# An antibody interface on adenovirus E1B small T-antigen

The starting design is an antibody Fv modeled against helices and loops of the E1B protein, small T-antigen, of Human mastadenovirus E.

Target: MEIWTVLEDFHKTRQLLENASNGVSHLWRFCFGGDLAKLVYRAKQDYREQFEDILRECPSLFDALNLGHQSHFNQRISRALDFTTPGRTTAAVAFFAFIFDKWSQETHFSRDYQLDFLAVALWRTWKCQRLNAIPATCRYSR

Starting design: VH: EVQLQQSGAELVRPGASVKLSCTASGFTLSKYIMHWVKQRPEQGLEWIGRILASKGLIRYAPKFQDKATITADTSSNTAYLQLSSLTSEDTAVYYCTRTDSSNPTLLLYWGQGTTLTVSS VL: DIQMTQTTSSLSASLGDRVTISCRASQDIFKFVNWYQQKPDGTVKLLIYYASRLQSGVPSRFSGSGSGTDYSLTISNLEQEDIATYFCQQYFGVPITFGGGTKVEIK

The predicted pose of the binder on its target:
């Protein structure tokens, strides 16, 4: 199934993000995760250094996450994300999975809350970019 | 053990300001997200805003941006809601509430509410 | 803003009845719905979160369901202590918003 088709469905987006995270065992992902989750997980590992560099340049990112500031987080992250091709989209989803792994190490918030927050943020960012919406009319980016 | 004790009922005139308080016991207030909620019988419950005092971060609902000021005093473990330019529309019960420790979308602990009456 | 509508503002039921309270969102909110109970004395308590998950310490006679725009709270066996007003609340969008409430009374 094409990654863009998955991102149109919020619940499939959430499941993809979870299945590409370190919270799912390698064996389970291999057996039941599906090809797309394996691809996203691989991209997460391949781009690890680039993702670490982005986090170093955005030290307040986890403050936004820890405060539930969805619109602030989306604004900070949207400039770094590119959904124009399936490959770039895979890398974008991998970045969210990387953030999920890092955030889970730095917060006492539940995995379900963290996943819900990041899935909403990913889905909203995707919606705004695919619609090529002007910031004033795209309520998901605010 | 976790408790939120709100200040007593207020009767104020239109045009005045008032500052309502919410004192926490059983936890350190500045470490948790605190919310304020307004309740009028015909309007139901309305979210005013939230504060995380340890980070100095505050967010208001747009409707209350020019009406409400949310603050906290860490030394007294107390959150405050200040309402300005009072009108009859501000007559309501005001609640403070603290989120769950692991899920900040859950308004888990509620104060007893403070009744504000704005009367000419 | 996302509007939450509880069209029934008041209902009367007998002890032991099964009571269902409805809530409708102005857009899909993907089960990001909490339910609160407000007792006559003003005491407020979280009952249900994420549309159907029971909060710790809440009796199992309370349950929640729904998806998309339509959500409900069910009390399977109404008790005297369940006399209260029940509010739904969405947390998908900001500002968070509440339904108008449904008051449950004993006949």
């Amino acid at each position: 199934m094409e990654i863009w088709t998955v991102l149109e469905d919020f619940h499939k987006t959430r499941q993809l993000l979870e299945n590409a995270s370190n919270g799912v065992s390698h064996l389970w992902r291999f057996c039941f995760g599906g090809d797309l989750a394996k691809l996203v997980y691989r991209a997460k590992q391949d781009y690890r250094e680039q993702f670490e560099d982005i986090l170093r340049e955005c030290p307040s990112l986890f403050d936004a996450l820890n405060l539930g500031h969805q619109s602030h987080f989306n604004q900070r992250i949207s400039r770094a994300l590119d959904f124009t091709t399936p490959g770039r989209t895979t890398a974008a989803v991998a970045f969210f999975a990387f953030i999920f792994d890092k955030w889970s190490q730095e917060t006492h918030f539940s995995r379900d809350y963290q996943l819900d927050f990041l899935a909403v943020a990913l889905w909203r960012t995707w919606k705004c970019q695919r619609l090529n919406a002007i910031p004033a009319t795209c309520r998901y980016s605010r | 053990e976790v408790q939120l004790q709100q200040s007593g009922a207020e009767l104020v005139r239109p045009g005045a300001s008032v500052k309502l308080s919410c004192t926490a016991s059983g936890f350190t207030l500045s470490k948790y997200i605190m919310h304020w909620v307004k309740q009028r019988p015909e309007q139901g419950l309305e979210w005013i805003g939230r504060i995380l005092a340890s980070k100095g971060l505050i967010r208001y609902a747009p409707k209350f941006q020019d009406k409400a000021t949310i603050t906290a005093d860490t030394s007294s473990n107390t959150a405050y809601l200040q309402l300005s330019s009072l009108t009859s529309e501000d007559t309501a019960v005001y609640y403070c509430t603290r989120t769950d420790s692991s899920n900040p979308t859950l308004l888990l602990y509620w104060g007893q509410g403070t009744t504000l009456t704005v009367s000419s | 803003d996302i509007q939450m509508t509880q069209t029934t503002s008041s209902l009367s039921a007998s002890l032991g009845d099964r009571v269902t309270i409805s809530c409708r969102a102005s857009q899909d909110i993907f089960k990001f719905v909490n339910w609160y109970q407000q007792k006559p004395d003003g005491t407020v308590k979280l009952l249900i979160y994420y549309a159907s998950r029971l909060q710790s310490g809440v009796p199992s006679r309370f349950s929640g369901s729904g998806s998309g725009t339509d959500y409900s709270l069910t009390i399977s066996n109404l008790e005297q202590e369940d006399i209260a007003t029940y509010f739904c609340q969405q947390y998908f969008g900001v500002p968070i918003t509440f339904g108008g409430g449904t008051k449950v009374e004993i006949k």

HC and LC mark the binder's heavy and light chains; unprefixed residues are the target's. Numbering is sequential along each chain. Every structure and binding outcome here is computed, not measured.

In CDR-H2, HC R50, HC L57 and HC R59 meet the stretch from L67 to S71. CDR-H3 lies against F109, S110 and Y113. LC F30, LC F32 and LC F92 cover a helical patch around F10, V120 and W123, while LC R53 forms a salt bridge with D112. Each step alters the baseline, the best design so far.

## The light-chain loops and CDR-H2

Step 1 evaluates LC I96W, which is predicted to bind far more strongly than the start and becomes the baseline. Neither side chain at this CDR-L3 position holds a lasting contact with the target, so contacts do not explain the gain. The larger ring may support neighboring loops.

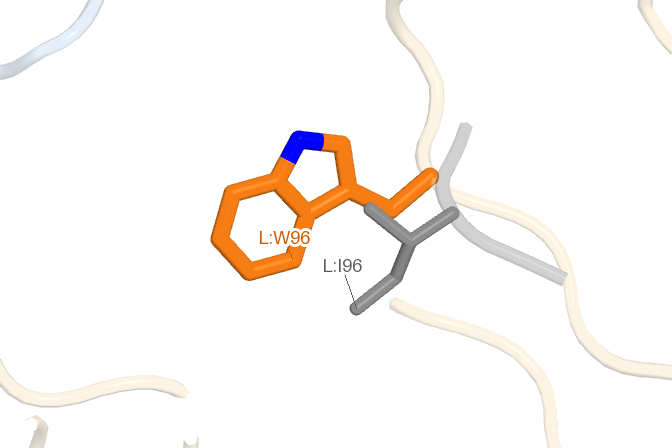
LC I96W, with the old side chain gray and the new one orange; target residues, blue in these close-ups, are too distant to appear here. In every panel, a dashed line is a polar contact in that particular model; the text follows the consensus of the predictions, so the two can differ.

In step 2, the predicted effect of HC L52Q + LC F32S is to reduce binding, so the baseline stays. HC position 52 only grazes the target either way, but serine in CDR-L1 gives up the ring's packing against F10, D116 and V120. The pose shifts, and HC R50 trades its hydrogen bonds to the L67 and G68 backbone for one to H69. The lost ring is the likelier cause, though the pair cannot establish that.

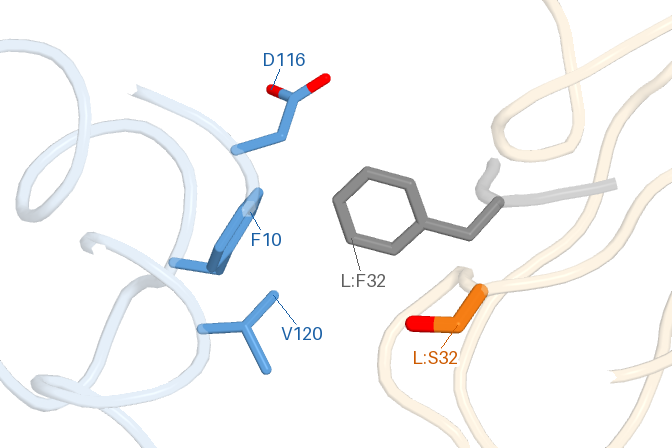
LC F32S beside target F10, D116 and V120.

When step 3 introduces LC Y50H, predicted binding improves, and the substitution is kept. In CDR-L2, tyrosine brushes H11 and D116, whereas histidine brushes only D116. A smaller polar ring may suit this acidic neighbor, but such faint contacts explain little.

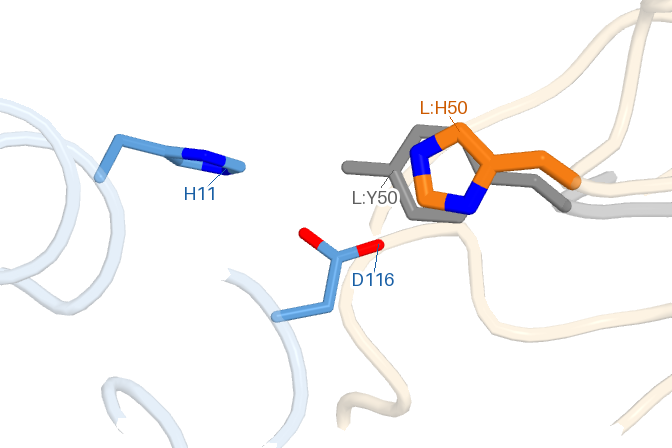
LC Y50H near target H11 and D116.

The modeled complex in step 4 suggests that LC F92L loosens binding, and it is dropped. In CDR-L3, phenylalanine rests against V120 and R124, and its backbone hydrogen-bonds to R124. Leucine meets Q70 and R124 but loses V120 and that bond. The binder moves, again costing HC R50 its bonds to the target backbone. A broad ring may help hold the whole Fv in register.

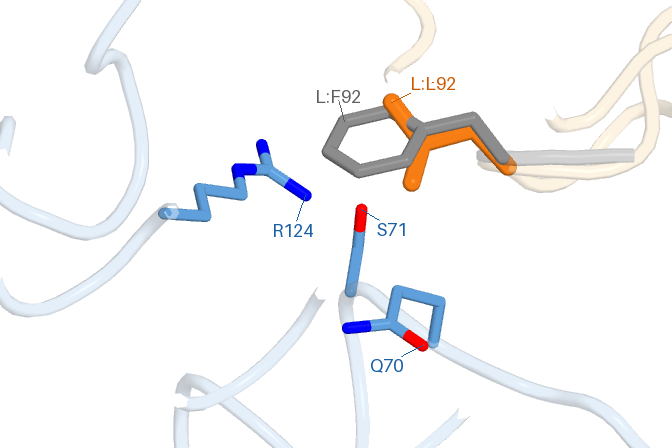
LC F92L with target Q70, S71 and R124, the old binder superimposed on the new pose.

With HC L52M + LC F30M in place in step 5, predicted binding is far weaker than the baseline's, and neither is kept. HC position 52 exchanges packing against N66 for a glancing contact with L67. LC M30 still reaches F10 and W123, although a flexible chain may match these aromatics less well than a ring does. Either substitution could be responsible.

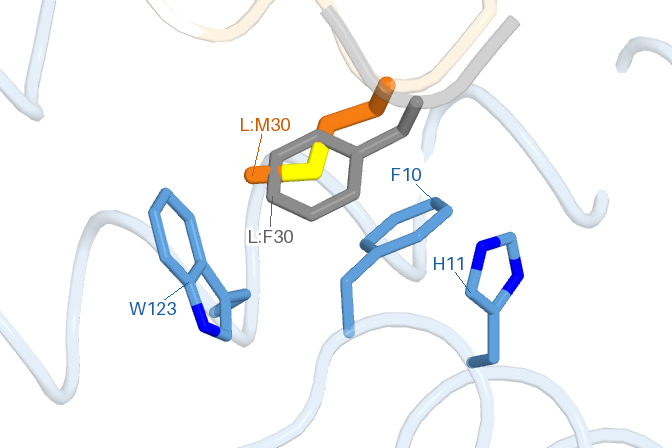
LC F30M beside target F10, H11 and W123.

Step 6 evaluates LC F30V + LC F92Q, predicted to bind far more weakly than the baseline, which stands. Valine retains contact with F10 and W123. Glutamine lies against R124 and hydrogen-bonds to it, but loses V120. Reduced aromatic surface plausibly hurts on this largely nonpolar patch, though each substitution's share is unknown.

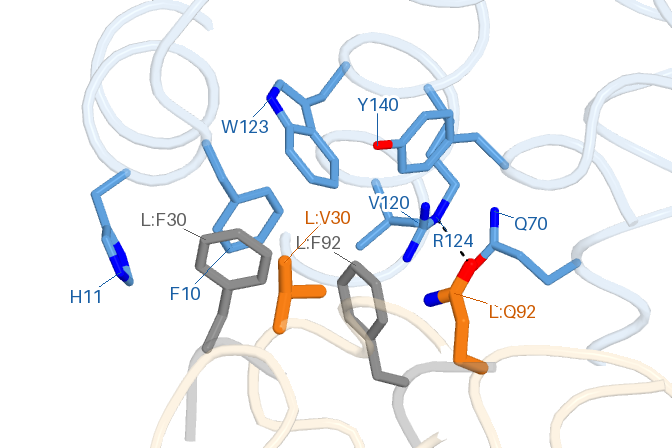
LC F30V + LC F92Q among target residues including F10, V120, W123 and R124.

In step 7, the computed effect of HC R50A is to reduce binding sharply, and it is discarded. Arginine lies against L67 and hydrogen-bonds to the backbone of L67 and G68. The alanine variant cannot be placed reliably on the target. A methyl group has neither arginine's reach nor its hydrogen-bond donors, so an anchor is probably lost.

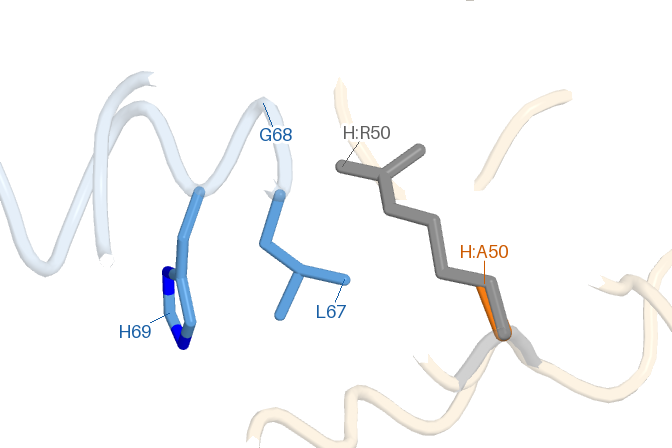
HC R50A overlaid on the earlier pose, with target L67, G68 and H69.

## CDR-H3 and the stretch from H108 to Y113

When step 8 introduces HC N103L, predicted binding declines, so asparagine stays. It only skims Y113, and leucine only skims S110 and Y113. These contacts do not account for the decline; perhaps asparagine better suits the loop's shape.

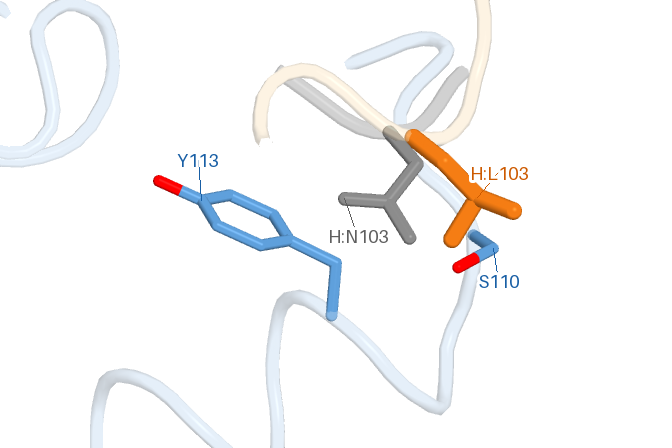
HC N103L near target S110 and Y113.

Modeling in step 9 suggests that HC P104V greatly loosens binding, and it is dropped. Proline nestles against F109 and Y113, while the valine variant has no dependable placement. Since valine is also small and nonpolar, proline's ring and its restraint on the backbone likely matter.

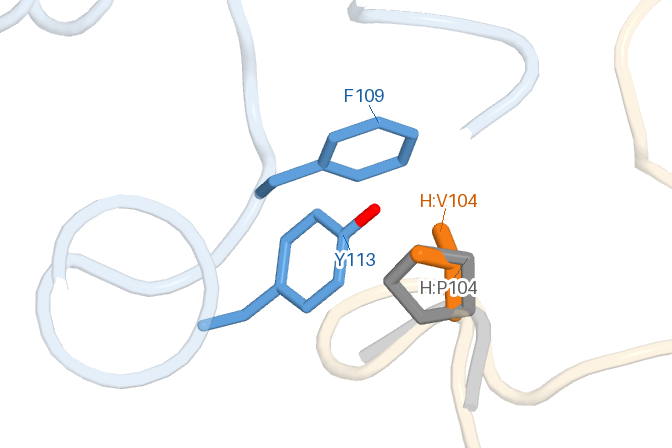
HC P104V overlaid on the earlier pose, with target F109 and Y113.

With HC P104W in place in step 10, predicted binding is far weaker, and proline again remains. Its fit against F109 and Y113 gives way to an uncertain binding arrangement. Even beside two aromatics, a large ring apparently cannot replace proline's compact shape.

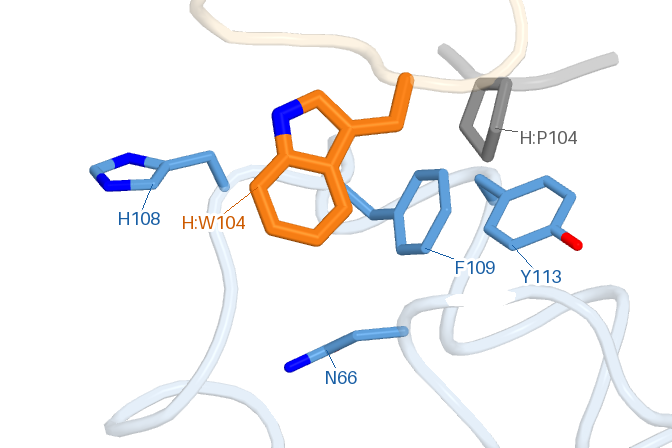
HC P104W with target N66, H108, F109 and Y113.

Step 11 evaluates HC S101F + HC S102Q, which is predicted to bind more strongly and becomes the baseline. Both backbone hydrogen bonds survive, from HC position 101 to H108 and from HC position 102 to the S110 backbone. Phenylalanine adds packing against H108. That ring contact may explain the gain, but glutamine could also contribute.

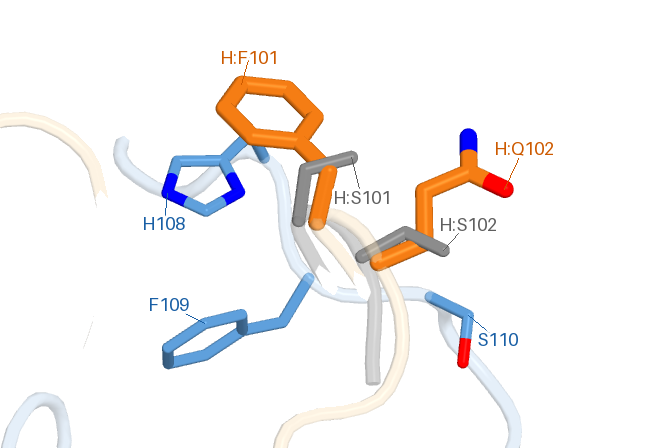
HC S101F + HC S102Q along target H108, F109 and S110.

## CDR-L1 and CDR-L3

In step 12, the predicted effect of LC F32N is to reduce binding, and it is not kept. Packing against F10, D116 and V120 dwindles to faint contact with Q70 and V120. The pose shifts, and HC R50 again leaves the target backbone for H69. This lone substitution supports the reading of step 2: a small polar side chain seems unable to fill the ring's place.

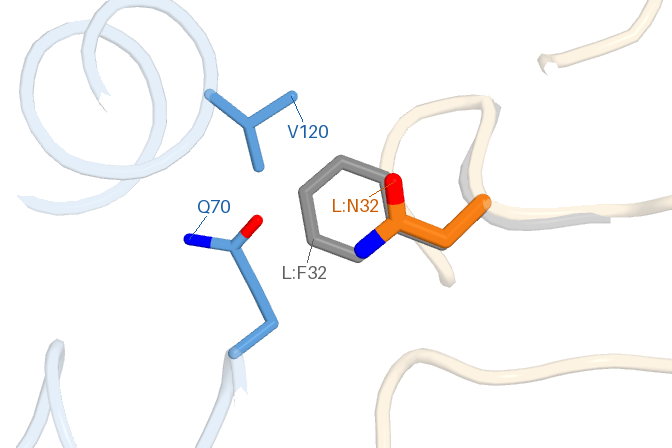
LC F32N with target Q70 and V120, the old binder superimposed on the new pose.

When step 13 introduces LC K31P + LC V94I, predicted binding declines, leaving the baseline unchanged. LC position 31 has no persistent target contact before or after, and isoleucine loses valine's marginal contact with R142. Contacts say little here, though proline might distort the loop between LC F30 and LC F32.

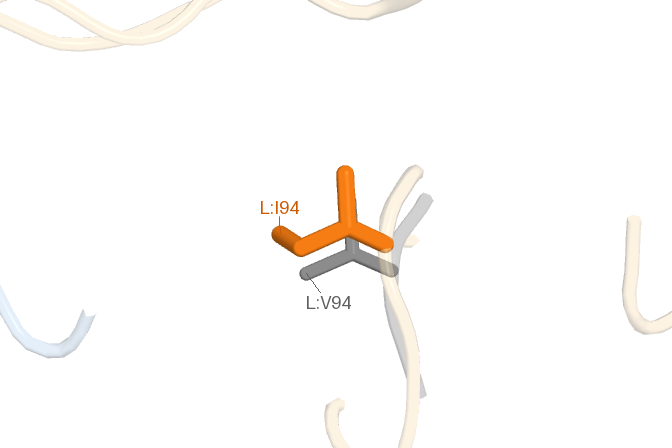
LC V94I, with no target residue near enough to draw.

## The heavy-chain loops and CDR-L1

The modeled complex in step 14 suggests that HC L57M + HC P104G greatly loosens binding, and both are dropped. Methionine preserves leucine's contacts with D63 and L67, whereas glycine scarcely reaches F109 and Y113. Given steps 9 and 10, losing proline is the likelier cause, although methionine is not tested alone.

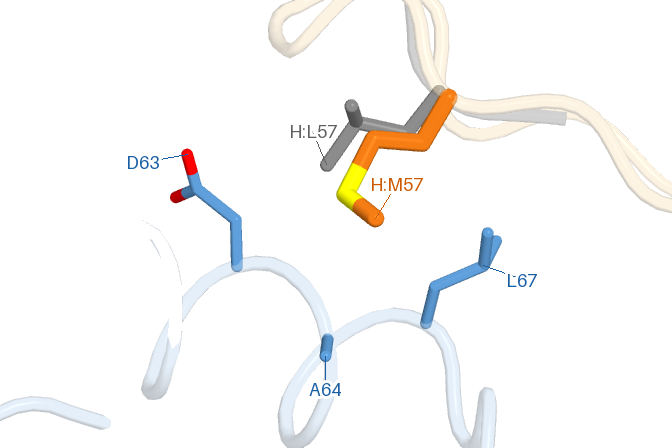
HC L57M beside target D63, A64 and L67.

With HC F101S + HC L107I in place in step 15, predicted binding is weaker, and the baseline holds. Serine keeps the backbone bond to H108 but loses the packing. HC position 107 makes no stable target contact either way. This fits a useful role for HC F101 without excluding an indirect effect of isoleucine.

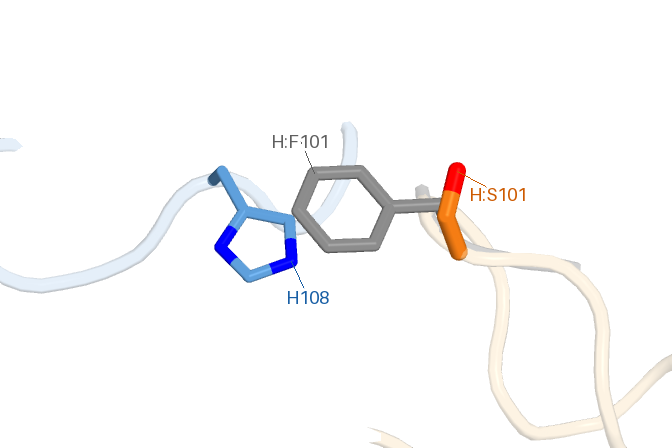
HC F101S beside target H108.

Step 16 evaluates HC Q102S + LC K31P, which is predicted to bind more weakly and is set aside. The backbone bond to S110 persists, and proline gains only a light touch on H11, so contacts leave the loss unexplained. LC K31P also appears in step 13, making it a suspect, but it is never isolated.

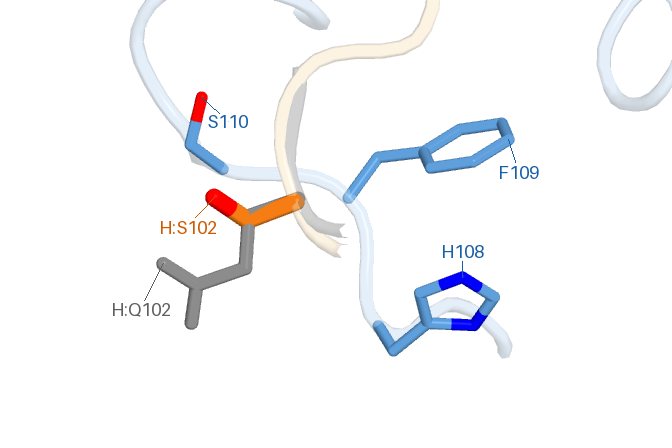
HC Q102S with target H108, F109 and S110.

## The whole interface

The best design carries LC I96W + LC Y50H + HC S101F + HC S102Q. Its interface is modeled with confidence, and it is predicted to bind far more strongly than the start.

Final design: VH: EVQLQQSGAELVRPGASVKLSCTASGFTLSKYIMHWVKQRPEQGLEWIGRILASKGLIRYAPKFQDKATITADTSSNTAYLQLSSLTSEDTAVYYCTRTDFQNPTLLLYWGQGTTLTVSS VL: DIQMTQTTSSLSASLGDRVTISCRASQDIFKFVNWYQQKPDGTVKLLIYHASRLQSGVPSRFSGSGSGTDYSLTISNLEQEDIATYFCQQYFGVPWTFGGGTKVEIK

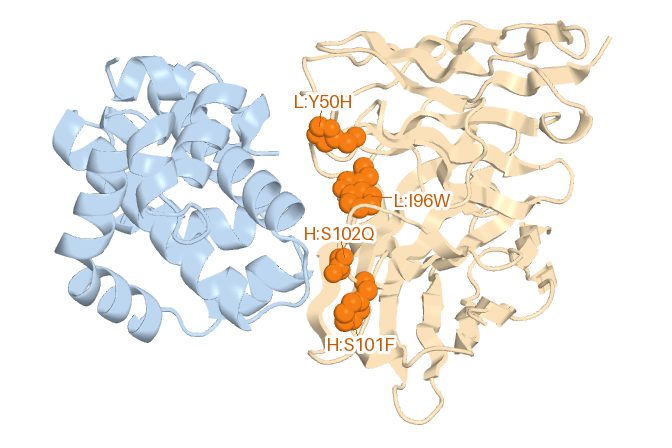
The final complex, with the target pale blue, the binder pale orange and side chains that differ from the start as orange spheres.

The predictions favor three connected grips. Over F10, V120, W123 and R124, they favor phenylalanine at LC positions 32 and 92, and probably at LC position 30, which is only changed in pairs. At the L67 and G68 backbone, they favor the long hydrogen-bond donor HC R50. Along H108 to Y113, they favor the compact, rigid HC P104, together with the pair HC F101 and HC Q102, which adds packing while preserving backbone bonds.

Positions with little or no target contact also count: the predictions prefer LC W96, LC H50 and HC N103. They argue against replacing the light-chain phenylalanines with aliphatic or polar residues, truncating HC R50, exchanging HC P104 and, more tentatively, placing proline at LC position 31.